# A nanobody interface with an acyl-CoA N-acyltransferase

The starting design was a nanobody (VHH) that sat against helices and adjoining loops of an acyl-CoA N-acyltransferase from Auriculariales sp. MPI-PUGE-AT-0066. Nothing was measured in the laboratory: all structures and outcomes were computational predictions.

Target sequence: MSNLVVRSATLEDLSAIEELRTAAFDESGDSLRVFPGGLTDPEGLQQFLLERIRKNLSGEDPTVSAQIWMVAEDSVTRKLAAVMRYEKFEDVCAKPQVPIIELPFAGPDSARFFNELTATRRELMGSQLHYYVHLLAAHPRFQRRGAARALMSHLFTIANSEDTTIYLESSQVAVPVYKRLGFKEMGRTIPFPCAPGEELGSVVSTIMIKEPES

Starting nanobody: QVQLVESGGGLVQAGDSLRVSCAGSGFSSRFRLLGWFRQAPGKEREFVASIKLFGKTEYADSVRGRFTISRDNAESMMYLQMNSLKPEDTAVYYCAAAKYALGGPVIEDDFDYWGQGTQVTVSS

Computed backbone of the complex, before any changes:
């Protein structure tokens, strides 16, 4: 009996998506690596993240309006188990890269990280058509329940029908999961932002690609 | 190890007010969702009120306007102020905590930790 339904997100999901993202990133420790300002102003960080998600979902920010948000919902409880945000790129190099200089709540290394993600993808994909997975997260209470797989299966169906590559940057923990889903490592990593006292490069994001299947 | 301990229950008359408290070791800001549930004899446990880390609240319709949930993160305390009590409010009141909130209506399965309960009896 399947109890997960994959559907498009709506503005009604805003609070649940923010709570899910917060839970997933706090569990991994990544929230404070990217947004150390949350240590001193955790409520301000929550409001900042909530507003960013709202602008994405409403389509009012044209720099993110092409992004597609999908959720996996438990059909019995209606709780959100996972969220995926992805975007199709016809040519990631069609527009010049606009570097991120500063982000609210971000640490001194966070802008470097985001700029390096974009620069690396532009280098590796160039003018190649691809889907980029911006975010895939499962709520800690729903891990190992197939919620992330359900969301990725949705994208696999689309990408396969369009003969299109999927590109993502994986956490170290998730690399084996993506390999089982058919992704391959590209031999490239990007240093993740450091928590206070951590050395740059101790945590990395791993570039992975999945080719379409017939 | 997390332990939740309720206090402040008792016997009161209809129309009275009562405040119940929940103390939690290591409980404070670590738990993003706190809540109160109650169980009357012979009935299923039901939601009463919840409060998120930064003060956003929800209430069951049966208590809205009469009950006020609050939390003191610095002292690791949660409170339920119950005004205009009715005999129908007679129940064992349980506090509950969750490390992370879930979206949608609050249900029992949202919570990781539970107290042992405190009896509130409202006589006519």
């Amino acid at each position: 009996m399947s109890n997960l339904v994959v559907r498009s997100a709506t503005l009604e999901d805003l609070s649940a998506i923010e709570e899910l993202r917060t839970a997933a990133f706090d569990e991994s420790g990544d929230s404070l690596r990217v947004f150390p300002g949350g240590l001193t102003d955790p409520e301000g960080l929550q409001q900042f993240l909530l507003e960013r998600i709202r602008k994405n979902l409403s389509g009012e920010d044209p720099t993110v309006s092409a992004q597609i948000w999908m959720v996996a919902e438990d059909s019995v409880t209606r709780k959100l188990a996972a969220v995926m945000r992805y975007e199709k790129f016809e040519d990631v190099c069609a527009k010049p890269q606009v570097p991120i200089i500063e982000l609210p709540f971000a640490g001194p290394d966070s802008a470097r990280f985001f700029n390096e993600l974009t620069a690396t993808r532009r280098e590796l994909m160039g003018s190649q058509l691809h889907y980029y997975v911006h975010l895939l997260a499962a709520h800690p209470r729903f891990q190992r329940r197939g919620a992330a797989r359900a969301l990725m299966s949705h994208l696999f169906t689309i990408a396969n029908s369009e003969d299109t590559t999927i590109y993502l940057e994986s956490s170290q923990v998730a690399v084996p999961v993506y390999k089982r889903l058919g992704f391959k490592e590209m031999g490239r990593t990007i240093p993740f932002p450091c928590a206070p006292g951590e050395e740059l490069g101790s945590v990395v994001s791993t570039i992975m690609i999945k080719e379409p299947e017939s | 190890q997390v332990q939740l301990v309720e206090s402040g229950g008792g016997l009161v008359q209809a129309g009275d007010s009562l405040r119940v408290s929940c103390a939690g070791s290591g409980f404070s800001s670590r738990f993003r969702l706190l809540g109160w549930f109650r169980q009357a004899p012979g009935k299923e446990r039901e939601f009463v009120a919840s409060i998120k880390l930064f003060g956003k609240t929800e209430y069951a319709d049966s208590v809205r306007g009469r009950f006020t949930i609050s939390r003191d993160n610095a002292e690791s305390m949660m409170y339920l102020q119950m005004n205009s009590l009715k005999p129908e409010d007679t129940a064992v009141y349980y506090c509950a905590a969750a490390k992370y909130a879930l979206g949608g209506p609050v249900i029992e399965d949202d919570f990781d930790y539970w107290g042992q309960g405190t009896q509130v009896t409202v006589s006519s």

Residues are numbered sequentially along each chain, without an antibody scheme. CDR3 supplied most of the contacts. Its Y100 lay against target A23, D26 and P140, L102 against target K79, H139 and R141, and D110 and D112 formed salt bridges with target K79 and R141, respectively. In CDR2, K52 paired with target E19, while F54 rested on target P42, E43 and Q46. Each design was made from the current lead and compared with it.

## The CDR3 backbone

G103R ranked far lower than the starting design. The glycine backbone had hydrogen-bonded to target E19 and K79, whereas the mutant could not be docked with confidence. A backbone this close to the target probably left little room for arginine.

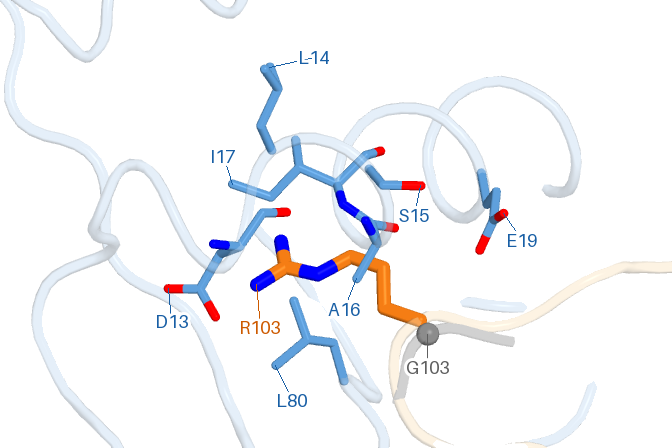
G103R overlaid on the earlier pose near target A16, E19 and L80, with the old side chain gray, the new one orange and target residues blue, as in all close-ups. Only one of the repeated predictions is pictured each time, with dashes for its possible hydrogen bonds; some don't hold up in repeat predictions, and the text doesn't count them.

R32V/G103A was predicted to be strongly deleterious. In CDR1, R32 had only grazed target T22, D26 and Q46, and valine made no lasting contact. A103 met target A16 and kept the backbone bond to K79 but lost that to E19. Even a methyl group may have displaced the loop, although the two mutations were not separated.

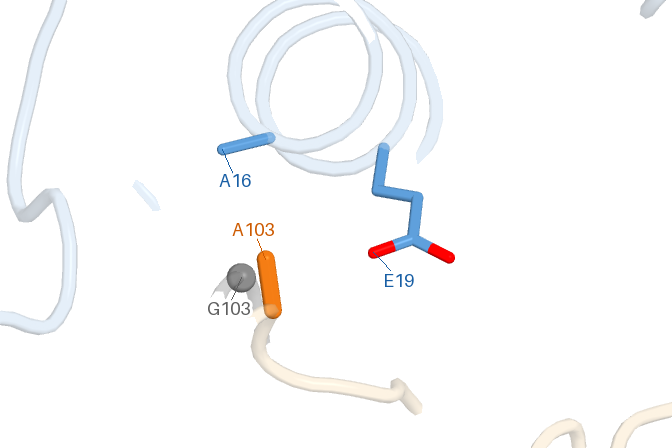
G103A beside target A16 and E19.

## CDR2 and the acidic helices

L53R/F54L/L102I ranked higher and became the current lead. Where L53 had made no stable contact, arginine lay against target P42 and E43 and hydrogen-bonded to Q46 and the P42 backbone. L54 covered target E43, Q46 and Q47, and I102 kept the partners of leucine. Elsewhere, binder R32 gained salt bridges to target E18 and E19, while the bridges from binder K52 to E19 and binder K99 to E27 disappeared. Arginine plausibly suited this acidic, polar surface, but no single mutation could be credited.

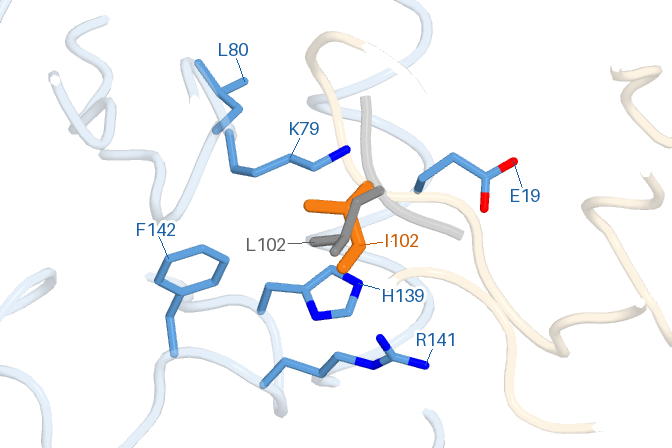
L102I among target K79, H139, R141 and F142.

With R53E, the design ranked far lower. Glutamate kept none of the arginine's contacts, and binder R32 shifted from target E18 and E19 to D26. Repulsion from target E43 and the loss of a hydrogen-bond donor were likely causes.

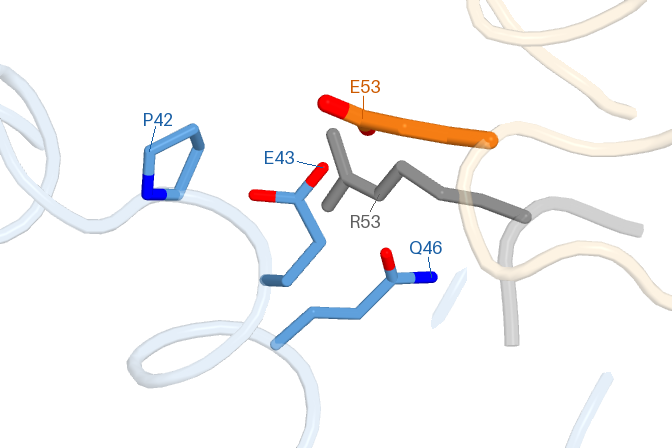
R53E near target P42, E43 and Q46.

R32K/L54K/F111L was also predicted to be highly deleterious. K32 paired with target D26, giving up the arginine's bridges to E18 and E19. K54 still reached target E43 and Q46 but not Q47, and binder R53 stopped packing against P42 and E43. Position 111 only brushed target R141 with either side chain. Positive charge alone may not have replaced arginine's broad guanidinium group, though the effects were confounded.

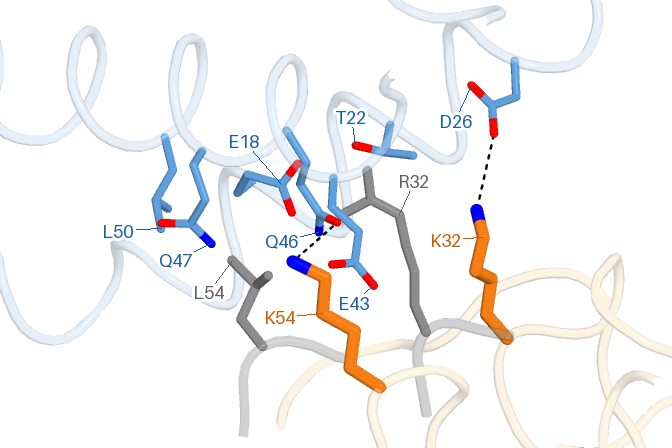
R32K and L54K with target E18, T22, D26, E43, Q46 and Q47.

## CDR3 and the basic loops

I102Y ranked far below the current lead. Tyrosine retained the packing against target K79, H139 and R141 and added a hydrogen bond to R141. However, binder Y100 lost its contact with target T22 and its hydrogen bond to D26, turning toward E27, H139 and P140. The larger ring may have pushed the neighbouring loop residues out of place.

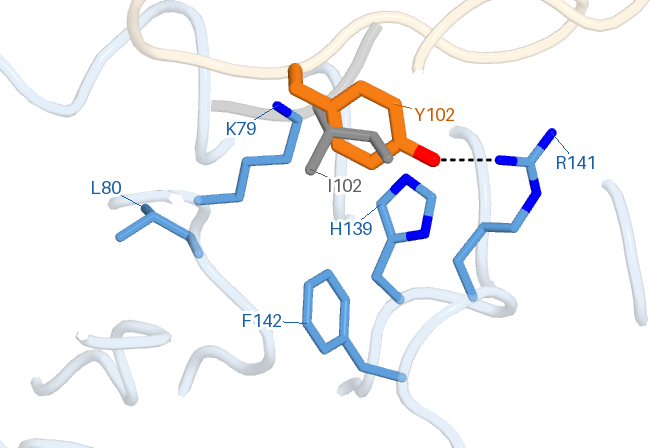
I102Y among target K79, H139, R141 and F142.

The prediction for R32L/D109M/D110A was strongly deleterious, and no reliable complex emerged. In the current lead, R32 bridged to target E18 and E19, D110 bridged to K79, and the backbones of D109 and D110 bonded to R141. Removing complementary charges from both patches was a plausible explanation.

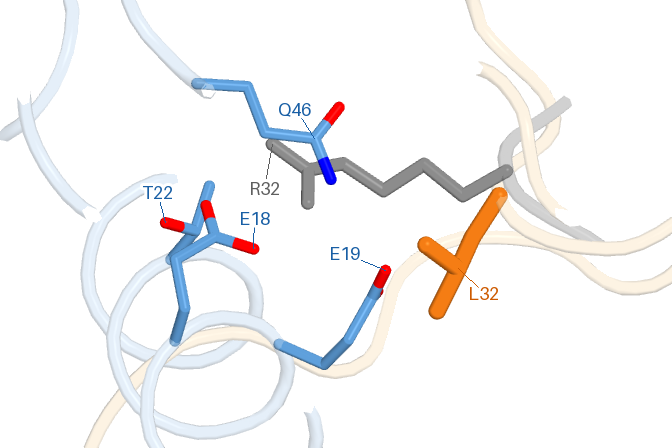
R32L overlaid on the earlier pose near target E18, E19, T22 and Q46.

G103L/D109Y/D110N likewise ranked far lower, with its placement left uncertain. G103 had formed a backbone-to-backbone hydrogen bond with target L80 in the current lead, and leucine probably crowded that approach. Asparagine also lacked the charge with which D110 had paired with target K79, and the share of D109Y was unknown.

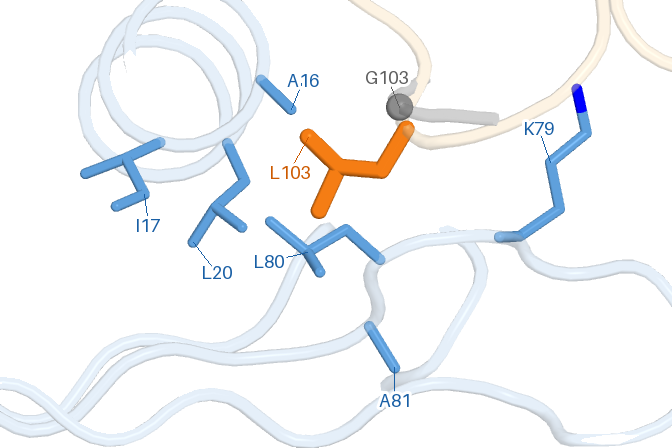
G103L overlaid on the earlier pose near target A16, I17, K79 and L80.

I107D was predicted to be beneficial and was carried forward as the current lead. Isoleucine had simply rested against target K79, whereas aspartate formed a salt bridge with it. As the only mutation, it supported the inference that a charged partner suited this lysine better than a hydrophobic one.

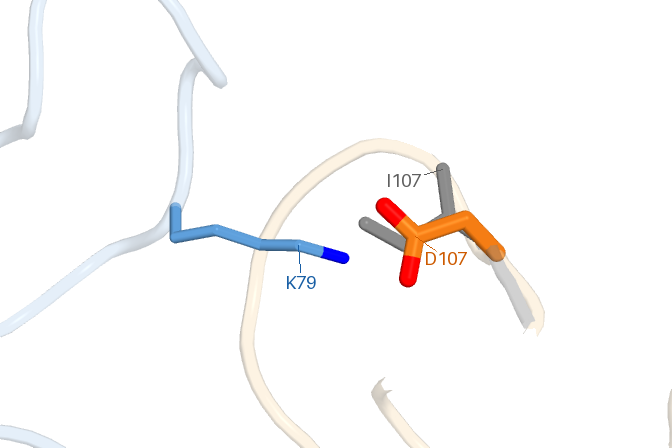
I107D beside target K79.

## Side-chain size across the interface

L54F/I102F/D107E ranked much lower. F54 returned to target P42, E43 and Q46, and F102 added contact with target F142. E107 made only glancing contact with target T77 and K79, so the salt bridge was gone despite the conserved charge. Binder R32 also lost its bridge to target E18. The extra length at 107 or bulk at 102 could have been responsible.

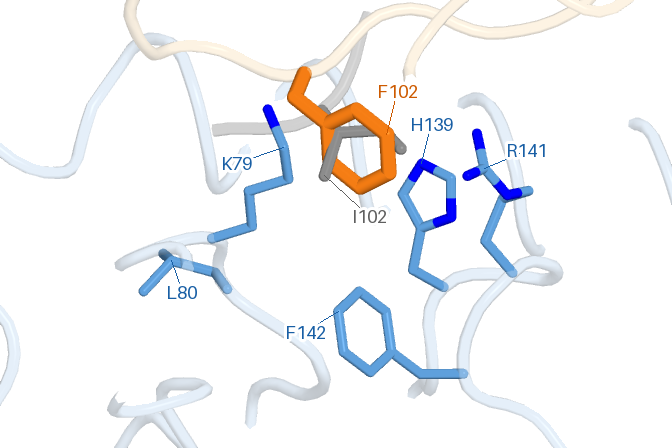
I102F among target K79, H139, R141 and F142.

Y100F/I102W was predicted to be markedly deleterious and yielded no dependable binding mode. Y100 had lain along target T22, A23 and D26 and hydrogen-bonded to D26, and phenylalanine lacked its hydroxyl group. Tryptophan may also have overfilled the site between target K79, H139 and R141, consistent with the other aromatic residues tried at 102.

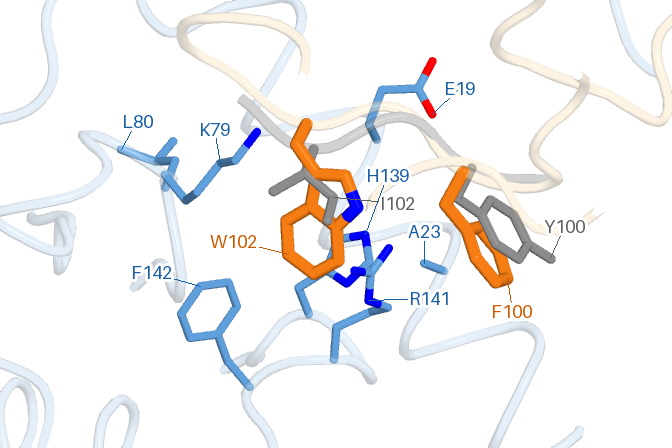
Y100F and I102W overlaid on the earlier pose near target A23, K79, H139 and R141.

For L54F/A101L, the ranking was far lower and the docking unresolved. A101 had sat against target E19, with backbone bonds to E19 and H139, where leucine might not have fitted. Phenylalanine at 54 had been accommodated in the starting design, making A101L the likelier, though unproven, cause.

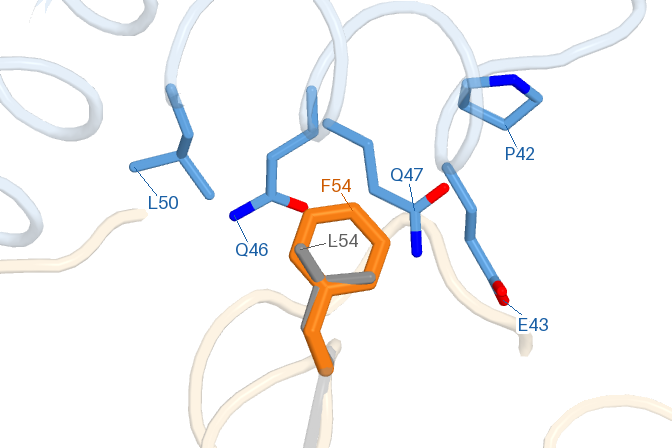
L54F overlaid on the earlier pose near target P42, E43, Q46 and Q47.

G103D proved strongly deleterious in the prediction. The backbone bond to target L80 was lost, and aspartate pressed against A16 with its charge close to E19. Binder R32 also let go of target E19. Repulsion may have contributed, but because positive and neutral replacements had also appeared in much lower-ranked designs, lack of space was the simpler common explanation.

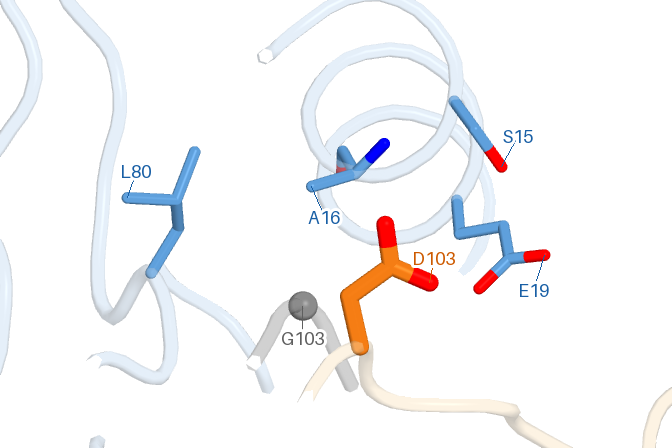
G103D near target S15, A16, E19 and L80.

L54V/F111W ranked far lower, and the nanobody found no convincing position on the target. The shorter valine may have fallen short of target E43, Q46 and Q47, which L54 had covered. F111 had scarcely reached target R141, so the earlier contacts said little about the effect of tryptophan.

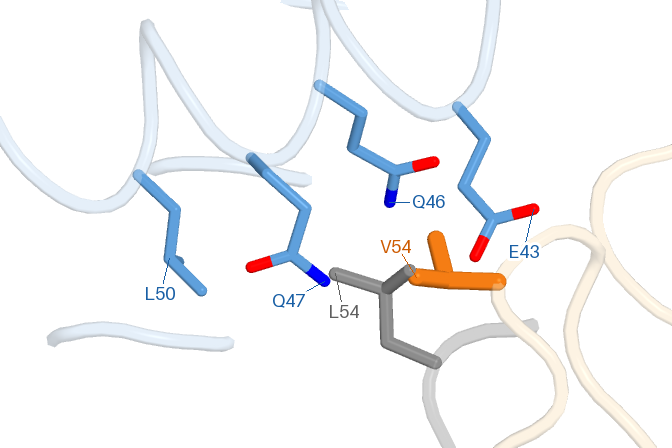
L54V overlaid on the earlier pose near target E43, Q46 and Q47.

## The interface periphery

K56S/D112Q ranked higher and became the current lead. Neither position contacted the target consistently before or after mutation, as D112 had already lost its original salt bridge. The backbone bond from binder D109 to target R141 disappeared. The contacts did not explain the improvement.

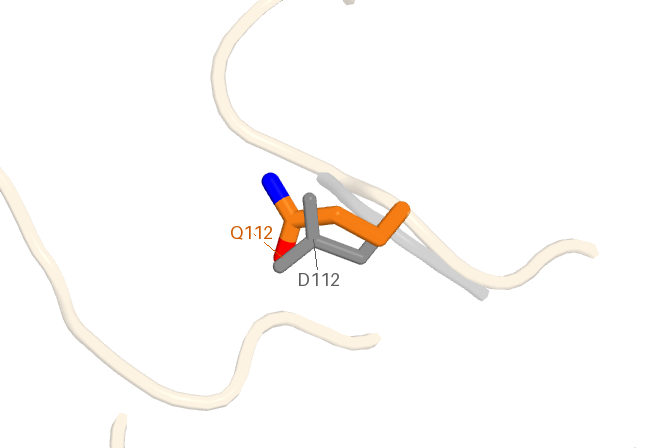
D112Q, with no target residue close enough to be drawn.

## What the target favored

The best design carried L53R/F54L/K56S/L102I/I107D/D112Q. It ranked far higher than the starting design, and its interface was predicted with confidence.

Final nanobody: QVQLVESGGGLVQAGDSLRVSCAGSGFSSRFRLLGWFRQAPGKEREFVASIKRLGSTEYADSVRGRFTISRDNAESMMYLQMNSLKPEDTAVYYCAAAKYAIGGPVDEDDFQYWGQGTQVTVSS

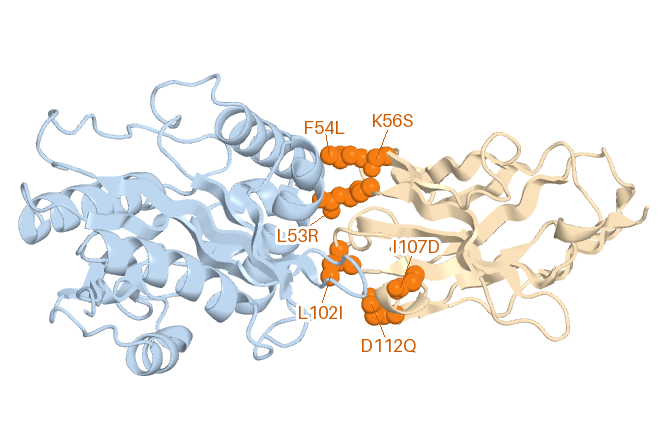
The final complex, with the target pale blue, the binder pale orange and side chains that differ from the start shown as orange spheres.

The predictions favored charges matched to each patch of the target. On the helices, binder R32 paired with target E18 and E19, and binder R53 engaged P42, E43 and Q46, with L54 packed alongside. On the loops, the short acidic side chains of binder D107 and D110 met target K79, and D110 also reached R141.

Between these patches, the favored CDR3 had tyrosine at 100 to bond with target D26, alanine at 101 against E19, a compact aliphatic residue at 102 among K79, H139, R141 and F142, and glycine at 103 against the L80 backbone. The predictions argued most directly against a side chain at 103, an aromatic ring at 102 and a negative charge at 53. Replacing R32, A101, Y100, L54 or D110, or lengthening D107, also appeared unfavorable, although each was tested only alongside other mutations.